The target is a bacterial 8-oxo-dGTP diphosphatase.

Target sequence: MIIITQSVHIKVTCAIIEKEGKVLCAQRSEKMNLPLKWEFPGGKVEGGEDLATCLKREIKEELGVEIDVLKRLPSNFHIYSNLKLELIPFRCSLQTFEIDLLEHAKVLWLPVEKLKDLDWAEADVPIVDYYIQNYK

Starting binder sequence: SEEMQLMLELAQYLIDFGPRILRRRDKEPVKQKVRKALYKANEAGGTAEEAVKFIKEEGVTVEEVLEILQ

Predicted complex (target, then binder):
Amino acid sequence: MIIITQSVHIKVTCAIIEKEGKVLCAQRSEKMNLPLKWEFPGGKVEGGEDLATCLKREIKEELGVEIDVLKRLPSNFHIYSNLKLELIPFRCSLQTFEIDLLEHAKVLWLPVEKLKDLDWAEADVPIVDYYIQNYK
Amino acid sequence: SEEMQLMLELAQYLIDFGPRILRRRDKEPVKQKVRKALYKANEAGGTAEEAVKFIKEEGVTVEEVLEILQ
């Protein structure tokens, strides 16, 4: 009997985009799985690309905007026997207000004290909690 | 089985991270089949078990799912 012993490591970046004391929150569309859940926008890291480069590319594709990547925050890991997922958040800033909703149903700009009012995707909850705890 | 357990783990990742892993504009055929399966699973209850069911109905193997996640 051949036992699979290798684990798969999946890396996903996401952006906590700050502007004028508020944070950009994105709602999943009805055509996505877990529709209407809220997330920080981002995407899967491809082919050895730099994390900041990946994030800028994903945000441009999803929201049509340019961001500055400021600081990496602690990853959220989910570890199964055969799989390891790493959600890697970055604090970012936005140069412009204009957002194109190319993937998401809508966005909200919320102050930190309102972030917990949203129904976040489960993977994002620890990141939201960390951000709130360390935002001052 | 070990294969079923792996598929359940993959399905749970896809449910939790799907939009950030399987982009709608990515036209790769296996990714599109998996996106379709995940959409059906959400309609049926949104569990990893339902996702596995619909992934298999699309003819997608566990090896193919691993390949698109890497």

All structures and outcomes described here are computed rather than measured, and real binding may differ.

## Mutant 1: position 9

Changing E to D at position 9, in the binder's first helix, leaves predicted binding about the same. The shorter acid still lies against target Y80 and hydrogen bonds to S81. It gives up a hydrogen bond to the backbone of target N82, which appears dispensable. The starting design remains the running best.

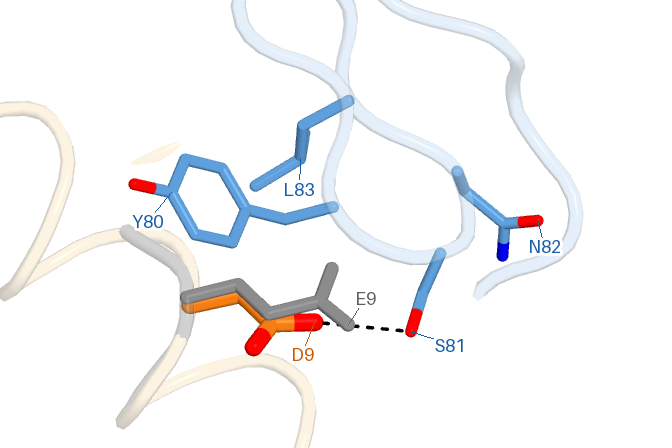
E to D at position 9 beside target Y80, S81 and N82, with the old side chain in gray, the new one in orange and target residues in blue. The close-ups each come from a single predicted structure, whose polar contacts are dashed; the description keeps to bonds found in a majority of the models.

## Mutant 2: position 9

E to A at position 9 gives a large predicted gain. Alanine keeps the contact with target Y80 without bonding to S81 or N82. Since it outperforms both acids, a carboxylate here may cost more in lost hydration than its hydrogen bonds repay. New salt bridges from binder R23 and R24 to target E61 and E103, respectively, may also contribute. This mutant becomes the running best.

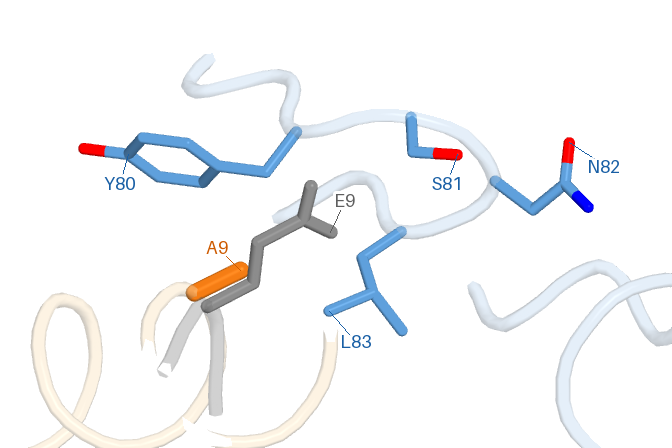
E to A at position 9, with target Y80, S81, N82 and L83.

## Mutant 3: positions 23 and 38

With R to E at position 23 and L to F at position 38, computed binding goes down. In the loop after helix 1, binder R23 forms salt bridges with target E58 and E61, whereas glutamate puts a negative charge near these acids and E62. Binder F38, in helix 2, makes fuller contact with target N33 than leucine does. Repulsion is the likelier cause, although the changes are not tested separately.

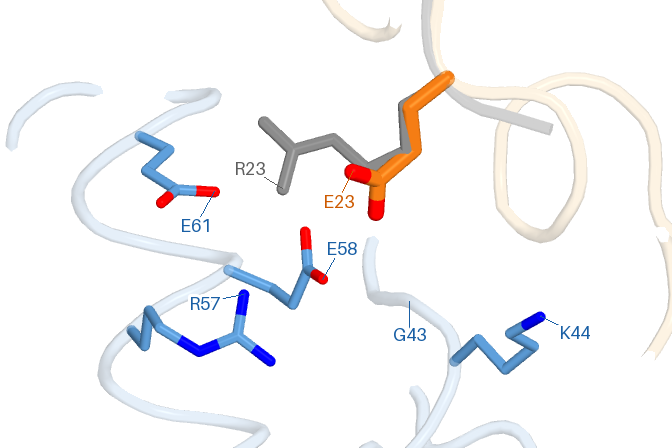
R to E at position 23, with target R57, E58 and E61.

## Mutant 4: position 19

P to Q at position 19 is predicted to diminish binding. Glutamine keeps this helix 1 position against target R28 and also reaches M32. However, binder D16 loses its backbone hydrogen bond to target R28, and binder R24 its salt bridge to target E103. Proline's rigid ring may help hold the neighboring residues in place.

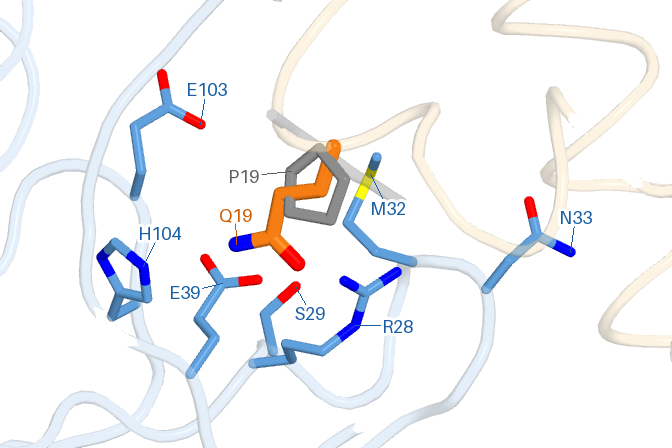
P to Q at position 19, near target R28, M32 and E103.

## Mutant 5: position 42

Predicted affinity decreases sharply with N to L at position 42. The asparagine, in binder helix 2, rests against target P35, while leucine only grazes M32. Farther away, binder R23 loses its salt bridges to target E58 and E61. A compact polar side chain seems to fit this target loop better than a branched hydrophobic one.

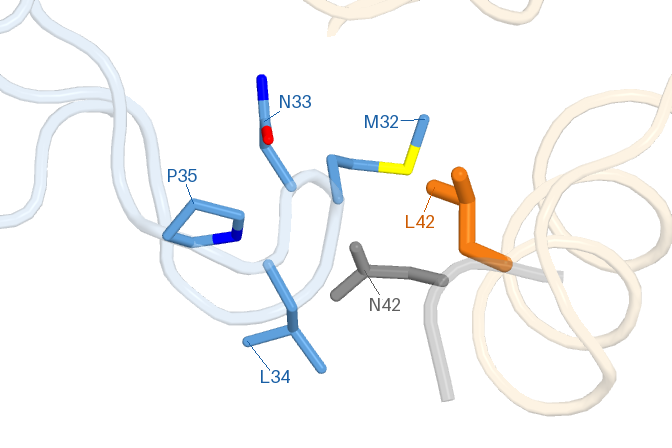
N to L at position 42, beside the target loop from M32 to P35.

## Mutant 6: position 46

G to W at position 46 brings a large predicted loss. The glycine sits in a binder loop with no consistent target contact, and the mutant cannot be placed reliably on the target, so contacts offer no explanation. The loop may need glycine's small size or backbone freedom.

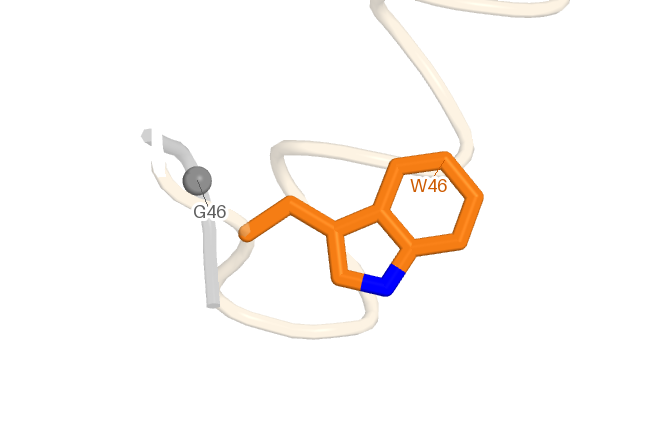
G to W at position 46, with the mutant laid onto the earlier design's pose and no target residue near enough to draw.

## Mutant 7: positions 6 and 35

L to M at position 6 is combined with R to E at position 35, and predicted binding is reduced. In helix 1, methionine stays against target L83 and exchanges I3 for I4. Position 35, in helix 2, has no lasting target contact with either residue. The salt bridge from binder R24 to target E103 disappears, but the contacts do not show which change is responsible.

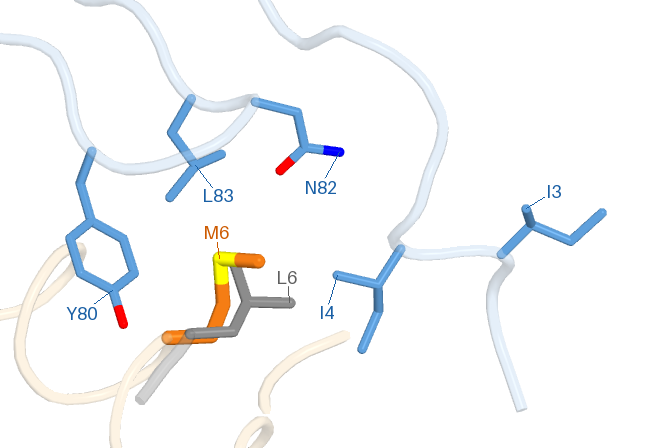
L to M at position 6, with target I3, I4 and L83.

## Mutant 8: positions 17 and 38

Pairing F to Q at position 17 with L to I at position 38 produces a predicted loss. From helix 1, binder F17 sits among target H78, L85, L87 and A123. Glutamine loses all of these and instead makes a backbone hydrogen bond to target R28, while binder I38 drops a faint contact with target N33. Removing the ring from a largely nonpolar pocket is the probable cause, though neither change is isolated.

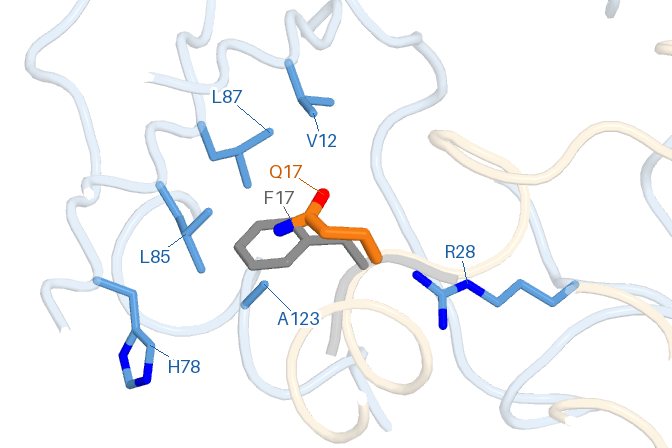
F to Q at position 17, with target R28, H78, L85, L87 and A123.

## Mutant 9: position 13

Computed binding goes down with Y to R at position 13. This helix 1 tyrosine contacts target I10, H78, Y80, L83 and L85 and hydrogen bonds to the nearby strand backbones. Arginine retains only the contacts with target H78 and L85. A flexible, charged side chain is probably a poor match for this mostly hydrophobic surface.

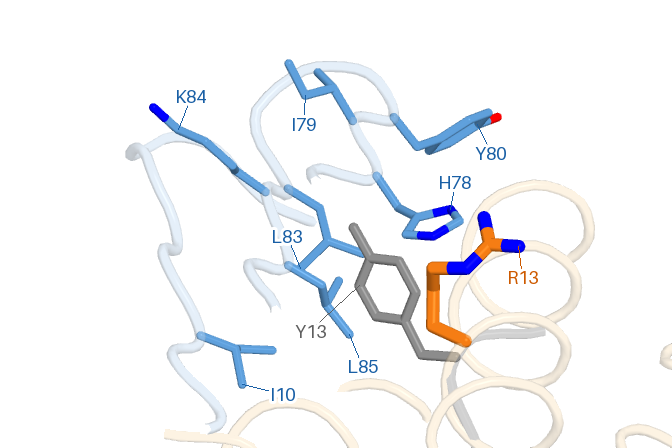
Y to R at position 13, with target I10, H78, Y80, L83 and L85.

## Mutant 10: position 10

After L to M at position 10, predicted binding is essentially unchanged. Leucine in helix 1 leans on target L83, and methionine touches it only lightly, which suggests that a close fit here is not critical. The change is not kept at this stage.

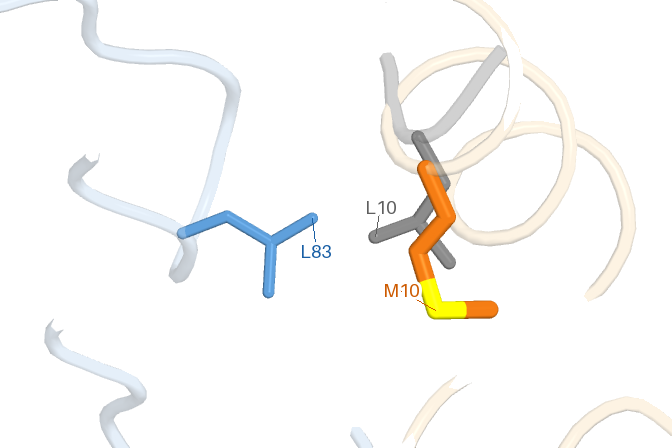
L to M at position 10, next to target L83.

## Mutant 11: position 14

Predicted affinity decreases with L to H at position 14. Both side chains make only marginal contact with target N33, so the interface does not account for the result. One possibility is that leucine supports helix 1 within the binder's own fold better than the more polar histidine.

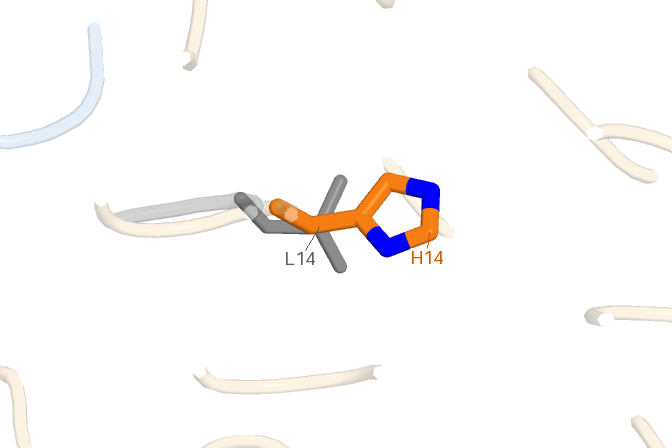
L to H at position 14, with no target residue close enough to be shown.

## Mutant 12: position 39

Y to E at position 39 is predicted to boost binding. The tyrosine in binder helix 2 lies against target K31, which glutamate only brushes, although an acid may be favorable near that lysine. New hydrogen bonds involving backbone atoms link binder I15, L38 and N42 to target R28, N33 and E30, respectively. Removing the ring may let the binder settle better against this loop. The mutant, carrying A9 and E39, becomes the running best.

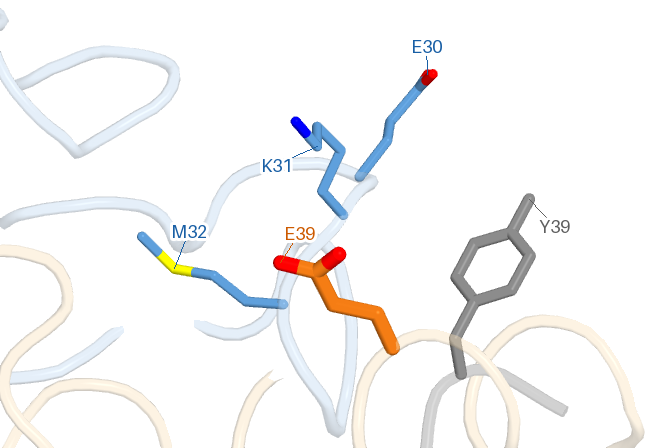
Y to E at binder position 39, with target E30, K31 and M32.

## Mutant 13: position 38

With L to K at position 38, computed binding goes down steeply. A backbone hydrogen bond to target N33 gives way to a bond with the backbone of M32, and binder I15 loses its hold on target N33 and L34. Leucine may matter mainly by keeping helices 1 and 2 arranged against this loop, a role that a charged residue would fill poorly.

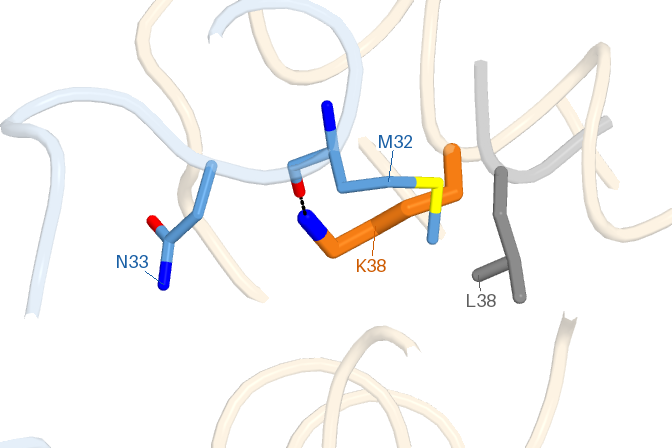
L to K at position 38, beside target M32 and N33.

## Mutant 14: positions 10 and 13

When L to M at position 10 accompanies Y to I at position 13, predicted affinity increases. Methionine again makes little contact with target L83. Isoleucine gives up tyrosine's hydrogen bonds and its contacts with target I10, H78 and L85, and rests on Y80 and L83. Binder Q12 and D16 now also meet target Y80, the latter with a hydrogen bond.

Unlike arginine, isoleucine is compact and nonpolar, and may suit this surface while making room for target Y80. Binder M10 alone is neutral in an earlier background, which points to I13 without isolating it. Both changes enter the running best.

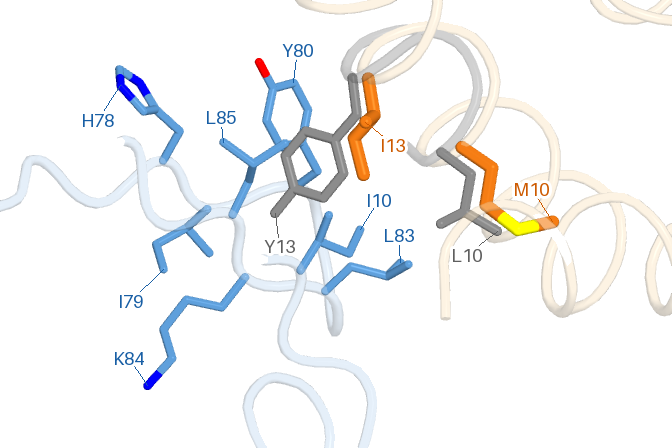
Y to I at position 13 and L to M at position 10, with target I10, H78, Y80, L83 and L85.

## Mutant 15: positions 6 and 12

L to I at position 6 together with Q to R at position 12 leaves computed binding about level. Binder position 6 moves its contact from target L83 to I4, and arginine lies against target Y80 as glutamine does. These helix 1 positions appear tolerant, unless the effects cancel. Neither change is carried forward.

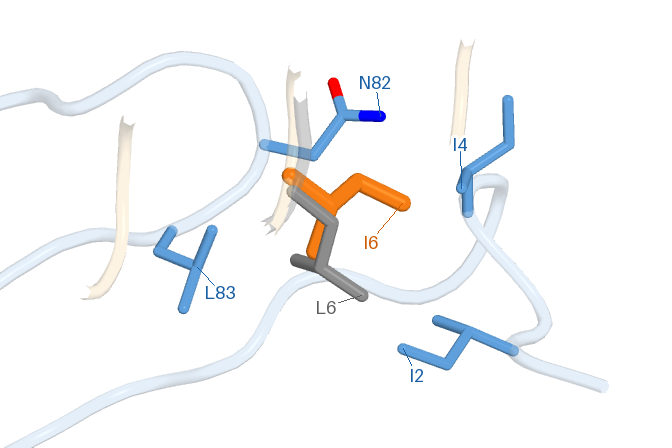
L to I at position 6, with target I2, I4, N82 and L83.

## Mutant 16: position 24

Predicted binding is roughly unchanged by R to A at position 24. This binder loop residue loses its hydrogen bond to the backbone of target L102, but its own backbone still bonds to target E103. The long basic side chain therefore seems to add little in this design. The running best retains R24.

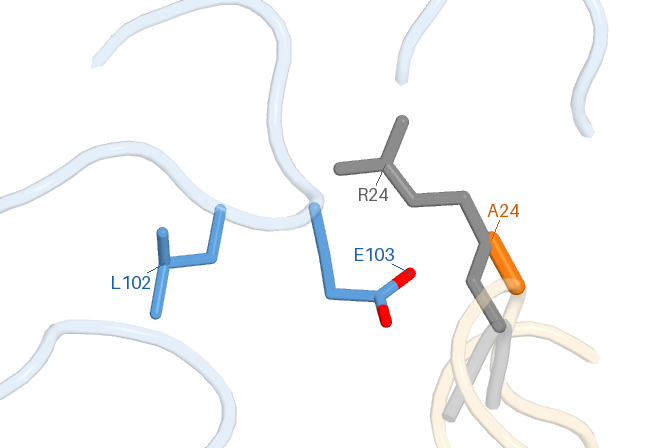
R to A at position 24, beside target L102 and E103.

## Mutant 17: positions 38 and 69

L to K at position 38 and L to K at position 69 together give a large predicted loss. The binder shifts on the target. In helix 4, K69 leaves target I10 and only skims I3 and I4, while binder K38 has a faint contact with target M32 in place of N33. Binder I13 also separates from target L83. Because K38 is strongly unfavorable alone, the share due to K69 is unclear.

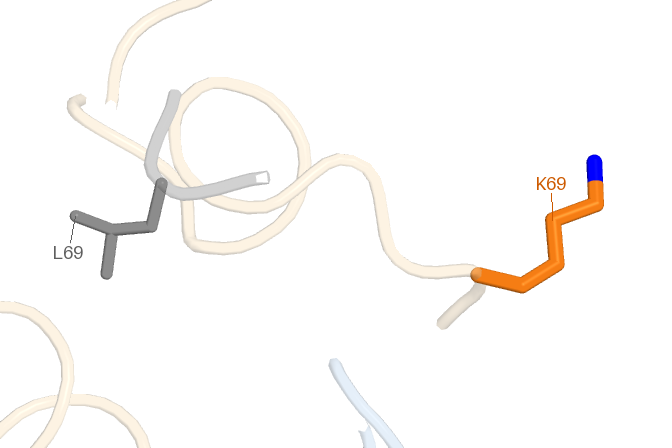
L to K at position 69, with the old binder laid onto the new pose and no target residue near enough to draw.

## Mutant 18: position 69

With L to Q at position 69, predicted binding is greatly reduced. Both side chains contact target I10, so no lost contact explains the drop. The chemistry may: leucine offers a nonpolar partner for the target's isoleucine, whereas glutamine brings an amide that is costly to shield from water.

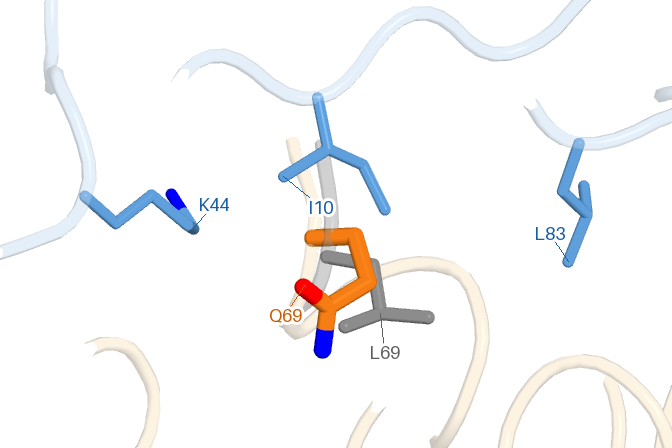
L to Q at position 69, with target I10, K44 and L83.

## Mutant 19: positions 15 and 46

Combining I to H at position 15 with G to E at position 46 is predicted to diminish binding. Histidine in helix 1 still meets target N33 and L34, but the backbone hydrogen bond to target R28 is lost. Glutamate reaches target P35, where glycine only grazes N33. Either the missing bond or the replacement of the loop glycine could be responsible, and neither change is kept.

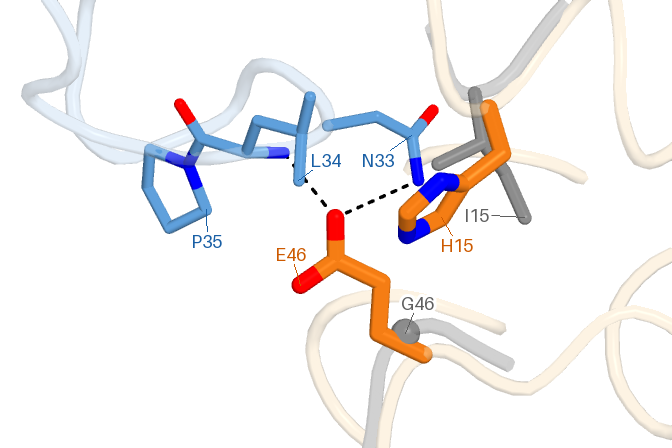
I to H at position 15 and G to E at position 46, with target N33, L34 and P35.

## The best design and what the predictions favor

Mutant 14 is the best overall, with a large predicted gain over the start and a confidently modelled interface. It carries E to A at position 9, L to M at position 10, Y to I at position 13 and Y to E at position 39.

Final binder sequence: SEEMQLMLAMAQILIDFGPRILRRRDKEPVKQKVRKALEKANEAGGTAEEAVKFIKEEGVTVEEVLEILQ

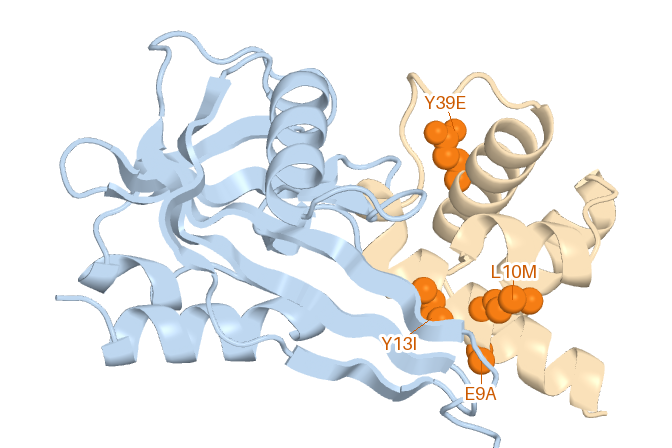
The whole final complex, with the target in pale blue, the binder in pale orange and side chains that differ from the start as orange spheres.

Against the target's strands, the predictions favor a nonpolar binder face. This means a small residue at position 9 beside target Y80, a compact hydrophobic one at 13 against target Y80 and L83, an aromatic ring at 17 among target H78, L85, L87 and A123, and leucine at 69 against target I10.

Near the target's acids, the modelled interface uses positive charge. Binder R23 pairs with target E58 and E61. Binder R20 pairs with target E39 and D124, and binder R25 with target E61, although neither is varied here. Along target R28 to P35, the favored binder residues are I15, P19, a small polar N42, and glutamate rather than tyrosine at 39. Binder L14, L38 and G46 appear worth keeping despite little direct contact, while positions 10 and 24, and perhaps 6 and 12, allow some variation.

The predictions disfavor an acid at binder position 9, a basic residue at 13 or 38, leucine at 42, a bulky residue at 46 and a polar one at 69. On the weaker evidence of paired changes, they also disfavor a polar residue at 17 and an acid at 23.